A binder for this site on the glycine cleavage system transcriptional repressor faces a mixed chemical problem. Several strands and an adjoining loop place charged side chains, mostly glutamates, beside nonpolar ones, and any polar group that gets covered gives up contact with water.

The target sequence is: MDHLVLTVIAEDQPGLVERLAGCVATHGGNWLESRMARMAGQFAGIVRVDVPAEAHGGLIKALEALSAQGIRVQLAASGSEPGGRFTAIRLELVGNDRPGIVRDITRVLAELGVNLESLLTEVAPAPMSGELLFTAEALLAVPETLALEQLQARLETLADDLMVELNLRAED

The starting design, a helical minibinder of 74 residues, is: MSLKEVMEELIAELRKIRGKDARKAIFDLKQWAKSKDKEEKRKAYDDFVLYAREFAKNNPKIKELFEEFLRLAQ

Structure prediction before any mutation:
């Protein structure tokens, strides 16, 4: 079995996942893990599959042919992830919407070697005032070699600079 | 309790609650406290009260603090 990682993007339409999953199943493959969502009229995501080695080339051709239906699939090789000891920390953040919030937060995380396992963001008007608020929820993989106090201090300094309310908590 | 003390305790209790609505409540309360613009203060107040009232329904400590906040803030 060959392991594949696929990225998918298309205009949202009925049967998108059915067609993608059908290609995998027709070639004797298995849908292992995925994260997919609809957003702004698009449907996109990442999928991990396996497929018999002898069917690998045929699956690739079938996936490429989906572009005629407006379904763009990009392939990446899958590998085992290296081991490391990490602590799962959830980050929650709210503030007035402004350019650069995501960039500034993720730059600090990258400088500290903190991996961003997931990120969910939203810009929406406040219920009474109508002010546009940015919200973020992220799952962080924090190396055990990083003092959590250092992470907290750096993020609190950033939060003050961006004028946001931020909270860190252990993953429950 | 002073208004400042009530607000500090409200923030501490809200920080125990998971989710974006609790973060929004804290953000609005802080904006209300520090804004110098009357309209910005009123907007932040209205948003805070909306969130805090919902949390107060099922959290007796927040209910107690929220009711005291309303009394002190007029």
């Amino acid at each position: 079995m060959d392991h594949l990682v696929l990225t998918v993007i298309a205009e949202d339409q009925p049967g998108l996942v059915e067609r993608l999953a059908g290609c995998v199943a027709t070639h004797g493959g298995n849908w292992l893990e995925s994260r997919m969502a609809r957003m702004a009229g698009q449907f996109a995501g990442i999928v991990r599959v396996d497929v018999p080695a002898e069917a690998h080339g045929g699956l690739i051709k079938a996936l490429e042919a989906l572009s005629a239906q407006g379904i763009r699939v990009q392939l990446a090789a899958s590998g085992s992830e290296p081991g490391g000891r990490f602590t799962a920390i959830r980050l929650e953040l709210v503030g007035n919407d402004r350019p650069g919030i995501v960039r500034d937060i993720t730059r600090v995380l990258a400088e500290l070697g903190v991996n961003l396992e997931s990120l969910l963001t939203e810009v929406a008007p406040a219920p009474m005032s109508g002010e546009l608020l940015f919200t973020a929820e992220a799952l962080l993989a924090v190396p055990e070699t990083l003092a959590l106090e250092q992470l907290q201090a750096r993020l609190e300094t950033l939060a003050d600079d961006l004028m946001v309310e931020l909270n860190l908590r252990a993953e429950d | 309790m002073s208004l400042k003390e009530v607000m500090e305790e409200l923030i501490a209790e809200l920080r125990k609650i998971r989710g974006k609505d609790a973060r929004k409540a804290i953000f609005d309360l802080k904006q209300w406290a520090k804004s110098k613009d009357k309209e910005e203060k009123r907007k932040a107040y209205d948003d805070f009260v909306l969130y805090a009232r919902e949390f107060a329904k099922n959290n007796p400590k927040i209910k107690e603090l929220f009711e005291e906040f309303l009394r002190l803030a007029q």

All structures and effects on binding here are computed, not measured. Each variant is made from the best design so far and compared with it. Mutations are always in the binder, and residues numbered 90 or above are the target's.

Problem: What does Ile26Val + Gln31Lys do in helix 2?

Solution: It is predicted to improve binding and is kept. The start has no reliable docking arrangement, whereas now Val26 rests against target Glu165, and Lys31 hydrogen-bonds to Asn96 and pairs its positive charge with Glu131. Either mutation could be responsible.

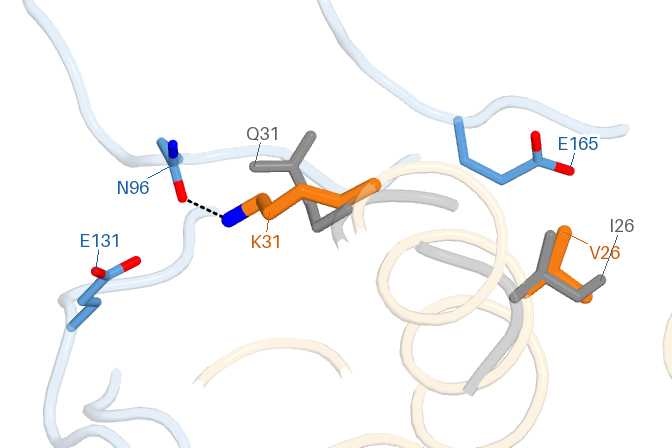
Gln31Lys and Ile26Val, with old side chains gray, new ones orange, and target Asn96, Glu131 and Glu165 blue. Throughout, dashed lines are the polar contacts of just the one model drawn; the description keeps to bonds found in a majority of the models.

Problem: How does Arg18Pro + Phe27His + Lys31Arg fare, spanning a loop and helix 2?

Solution: Predicted affinity holds level, and the variant is set aside. Pro18 sheds likely repulsion from target Arg90 and Arg169, but also a salt bridge to Glu137. His27 trades some packing for a hydrogen bond to Asn96, while Arg31 keeps lysine's partners. Gains and losses may cancel.

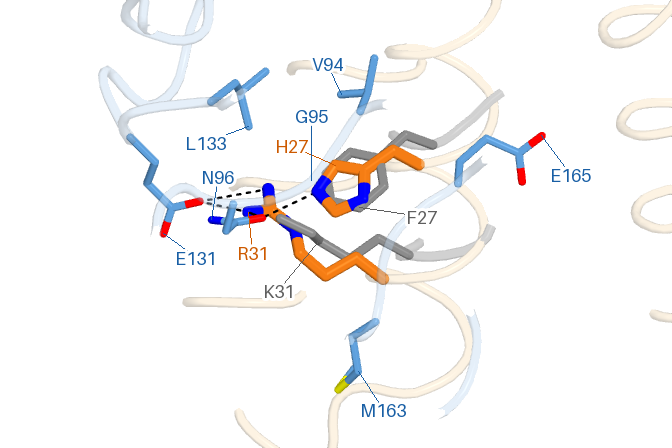
Phe27His and Lys31Arg beside target Val94, Gly95, Asn96 and Glu131.

Problem: What follows from Arg23Pro + Asp47Pro in helices 2 and 3?

Solution: The prediction hardly moves, so neither is kept. Position 23 loses its salt bridge to target Glu92, and position 47 its hydrogen bonds to Met128 and Ser129. The contacts do not explain this tolerance.

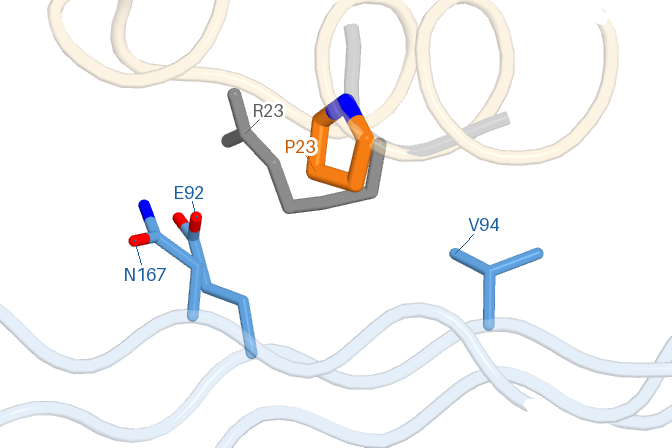
Arg23Pro near target Glu92, Val94 and Asn167.

Problem: Does removing a charge with Asp47Asn matter?

Solution: Predicted binding is about the same, and Asp47 stays. The similarly shaped amide reproduces the packing on target Pro127 and Met128 and the hydrogen bonds to Met128 and Ser129.

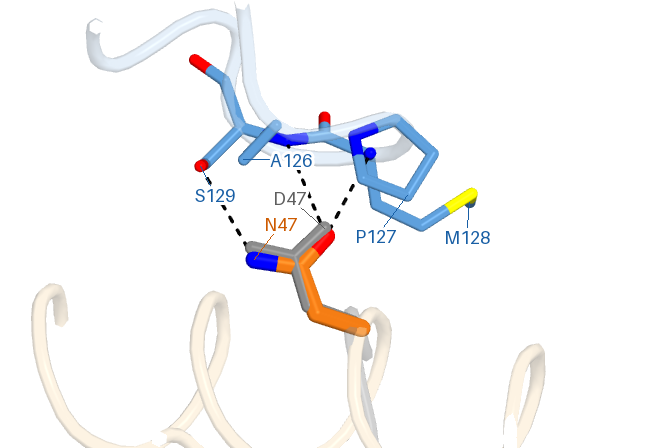
Asp47Asn beside target Pro127, Met128 and Ser129.

Problem: What happens when Val26Lys adds a charge to helix 2?

Solution: Predicted affinity falls sharply, so Val26 remains. Valine sits against target Glu165, but with lysine no dependable complex emerges. Although the charges are complementary, the long side chain may not fit.

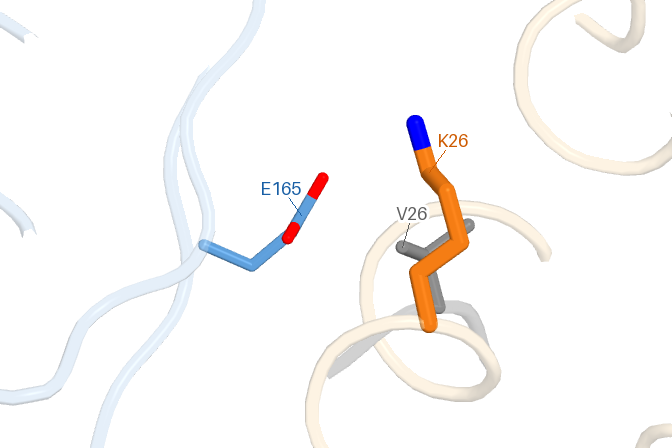
Val26Lys next to target Glu165.

Problem: What comes of shrinking two helical residues with Arg23Gly + Asp47Ser?

Solution: The variant roughly ties in the prediction and is not adopted. The salt bridge to target Glu92 and the hydrogen bonds from position 47 vanish. A new backbone hydrogen bond between binder Arg15 and target Arg169 may partly compensate.

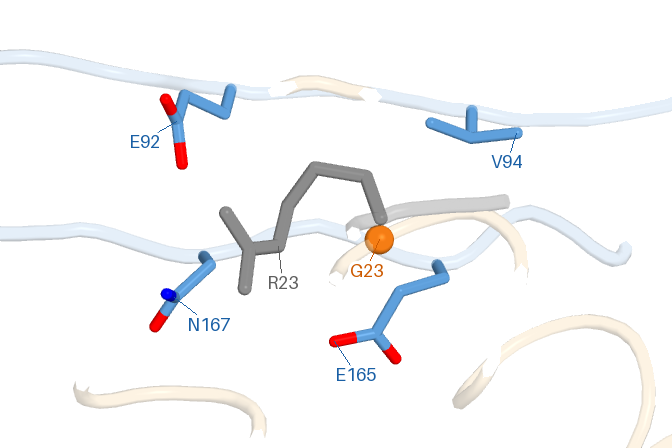
Arg23Gly with target Glu92, Val94, Glu165 and Asn167.

Problem: How about Gly19Lys + Lys43Leu, in the loop and helix 3?

Solution: Expected affinity is essentially unchanged, and both are dropped. Lys19 loses glycine's backbone hydrogen bond to target Glu92, while Leu43 leans on Ser129 as lysine does.

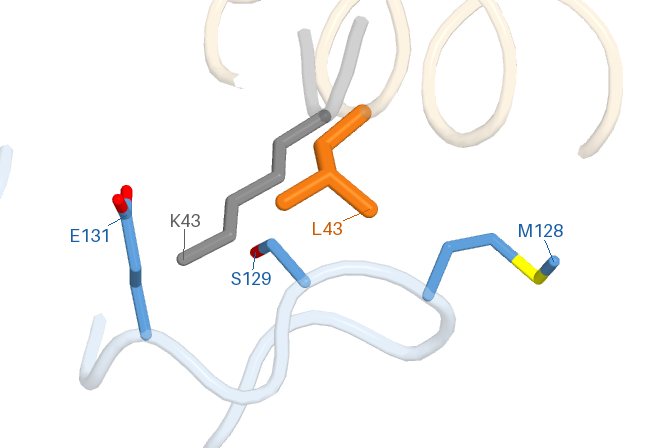
Lys43Leu near target Met128, Ser129 and Glu131.

Problem: What does Asp28Phe, an aromatic ring for an acid in helix 2, change?

Solution: This variant is predicted to bind far better and becomes the best design so far. Asp28 has no lasting partner, whereas Phe28 lies against target Ala126, Glu131 and Leu133. The ring probably buries nonpolar surface, and removing a negative charge near Glu131 may also help.

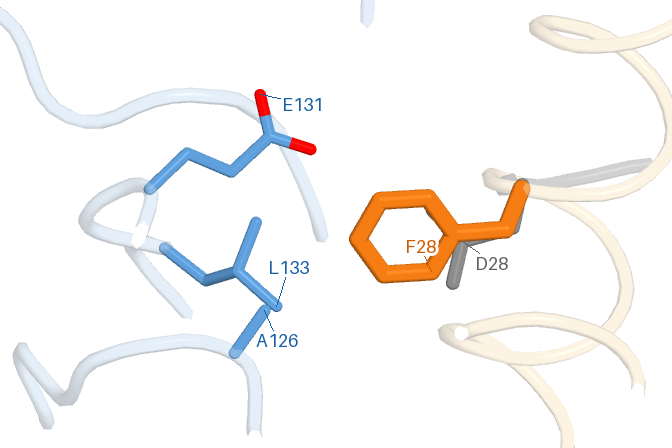
Asp28Phe with target Ala126, Glu131 and Leu133.

Problem: Next door, what does Phe27His do alone?

Solution: It is predicted to impair binding, so Phe27 stays. Both rings touch target Val94 and Gly95, but histidine loses Leu133 and Glu165. A smaller, more polar ring seems to cover this patch less well. In the earlier tie, its companion mutations or its bond to Asn96 may mask that cost.

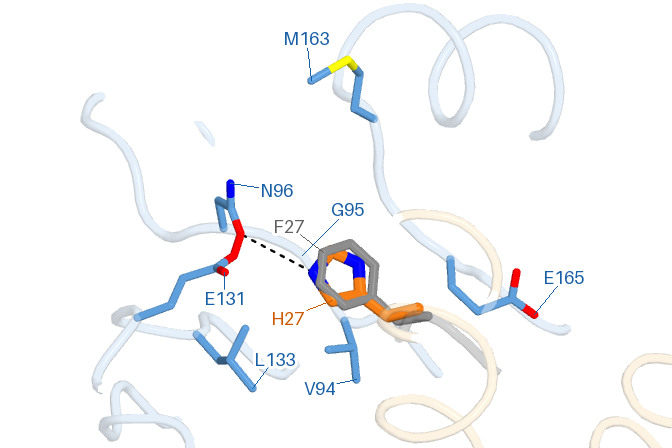
Phe27His among target Val94, Gly95, Leu133 and Glu165.

Problem: How does the interface respond to the larger side chains of Val26His + Phe28Trp + Asp47Tyr?

Solution: The variant comes out far behind in the prediction and is discarded. The old residues meet target Glu165, the Leu133 patch and the Met128 loop, while the new set yields no credible placement. Crowding is plausible, but no single mutation can be blamed.

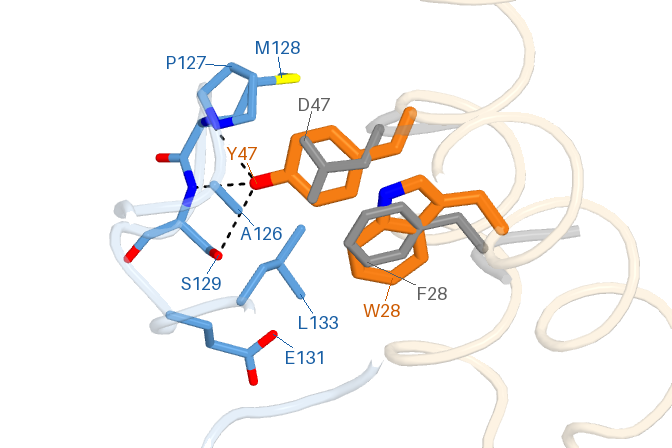
Asp47Tyr and Phe28Trp near target Met128, Ser129, Glu131 and Leu133.

Problem: What is the effect of Gly19Pro + Lys24Arg, in the loop and helix 2?

Solution: The pair is expected to reduce affinity and is left behind. Arg24 keeps its packing and adds a salt bridge to target Glu122 and a hydrogen bond to Thr135. However, position 19 loses its bond to Glu92, and binder Lys31 its bond to Asn96. Since the Gly19Lys variant tolerates the first loss, proline's rigidity or a shift caused by arginine may matter more.

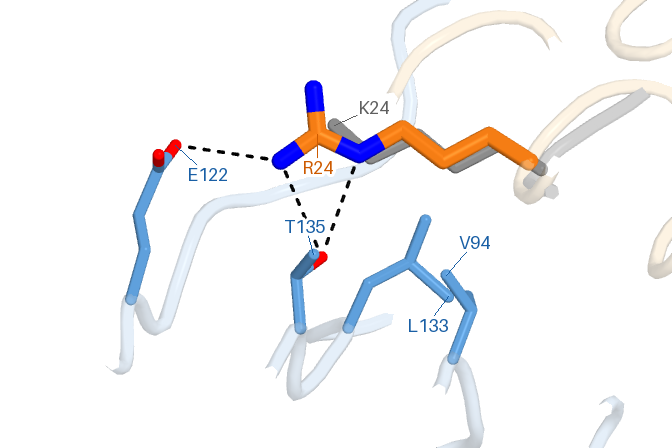
Lys24Arg with target Val94, Glu122, Leu133 and Thr135.

Problem: With Phe28 present, how does Asp47Asn fare?

Solution: Predicted affinity rises, and Asn47 is carried forward. It still hydrogen-bonds to the target's Met128 backbone and to Ser129, though no longer to the Ser129 backbone. These contacts do not explain the gain. Shedding a charge near an acidic surface may help, but the earlier tie suggests that any benefit depends on context.

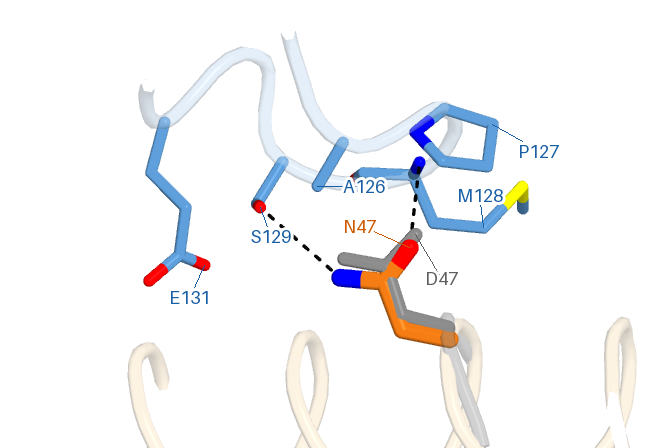
Asp47Asn near target Met128, Ser129 and Glu131.

Problem: What results when Lys20Leu + Lys24Leu + Tyr51Phe makes helices 2 and 3 less polar?

Solution: The combination is expected to enhance affinity, and all three are kept. Position 20 exchanges a salt bridge with target Glu122 for packing across Glu92, Val94, Thr135 and Glu137. Leu24 retains Val94 but not Leu133, and Phe51 stays on Pro127. Leu20's broad contact is a plausible cause, though it is not tested alone.

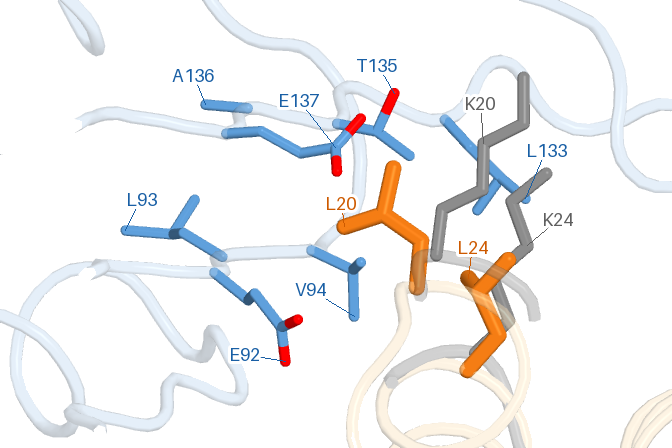
Lys20Leu and Lys24Leu facing target Glu92, Val94, Thr135 and Glu137.

Problem: What does another nonpolar substitution, Asn47Leu, do in helix 3?

Solution: It is predicted to bind much worse, so Asn47 stays. Leucine touches target Pro127 and Met128, but its side chain cannot hydrogen-bond, and binder Phe28 and Lys43 lose contacts too. Earlier proline and serine variants forgo those hydrogen bonds without net cost, so leucine's bulk may be the trouble, or the bonds may matter more in this design.

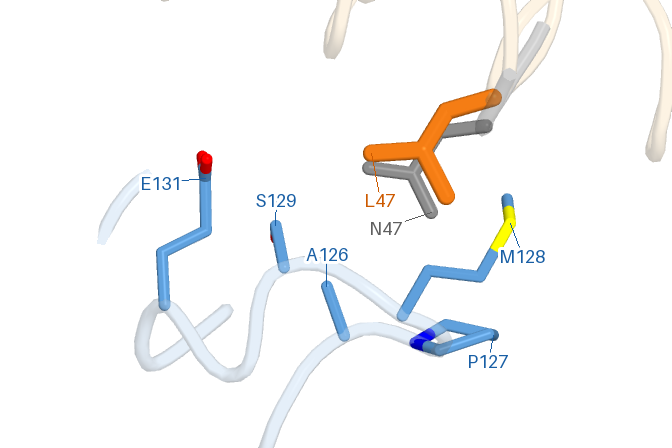
Asn47Leu beside target Pro127, Met128 and Ser129.

Problem: Where does Phe27His + Asn47Asp land?

Solution: It lands far behind in the prediction and is rejected. His27 gains a hydrogen bond to target Asn96 while binder Lys31 loses its own, and Asp47 bonds to the Met128 loop but restores a negative charge. Single mutations with Phe28 present favor phenylalanine and asparagine, so both changes probably contribute.

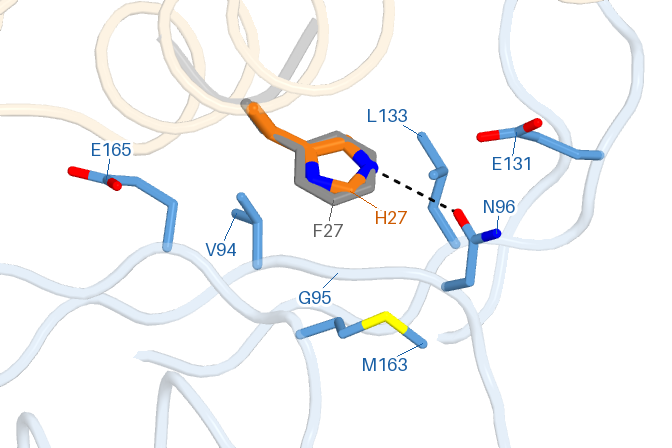
Phe27His near target Val94, Gly95 and Asn96.

Problem: What does Phe28Arg + Asn47His do across helices 2 and 3?

Solution: Predicted affinity drops steeply, and neither is retained. Arg28 forms a salt bridge with target Glu131 and a hydrogen bond to Ser129 but leaves Leu133. His47 touches the loop without hydrogen-bonding to it. The new polar contacts apparently cannot repay the combined losses.

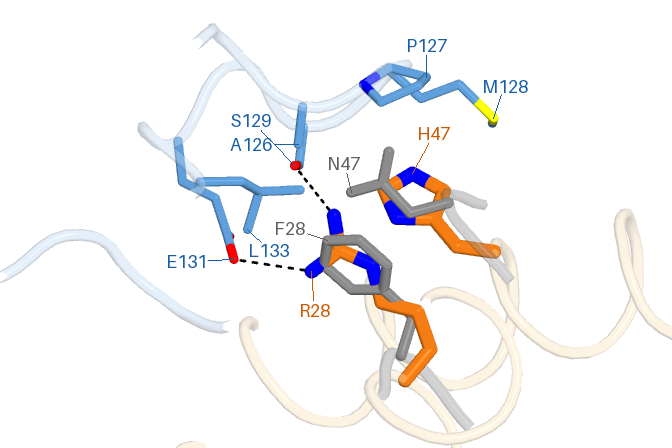
Asn47His and Phe28Arg with target Met128, Ser129, Glu131 and Leu133.

The best design overall carries Lys20Leu + Lys24Leu + Ile26Val + Asp28Phe + Gln31Lys + Asp47Asn + Tyr51Phe. It has a confidently modelled interface and is predicted to bind far better than the start.

Its sequence is: MSLKEVMEELIAELRKIRGLDARLAVFFLKKWAKSKDKEEKRKAYDNFVLFAREFAKNNPKIKELFEEFLRLAQ

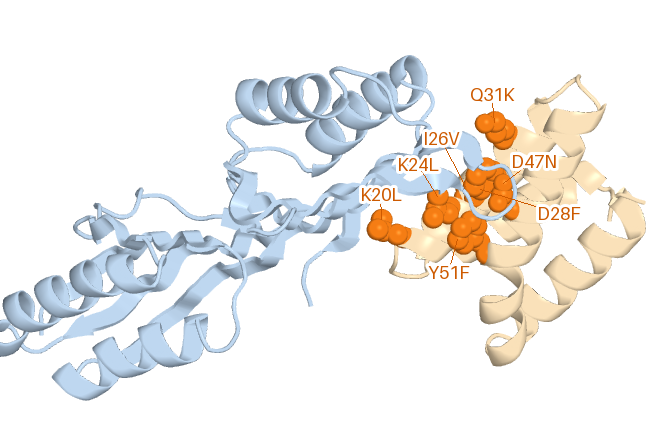
The final complex, with the target pale blue, the binder pale orange, and side chains that differ from the start as orange spheres.

For this target, the predictions favor a nonpolar face on helix 2, laid across the strands. The clearest evidence supports Phe28 against target Leu133, Phe27 over Val94 and Gly95, and a compact Val26 beside Glu165. Leu20 and Leu24 around Val94, and Lys31 reaching Asn96 and Glu131, have support only in combination. On helix 3, the predictions prefer a modest, neutral hydrogen-bonding side chain, Asn47, at the target's Met128 loop, while binder positions 18, 23 and 43 appear more forgiving. They disfavor lysine at 26, histidine at 27, aspartate at 28, leucine at 47, and enlarging several contact residues at once. Despite the target's many glutamates, an added salt bridge is no guarantee of better predicted binding.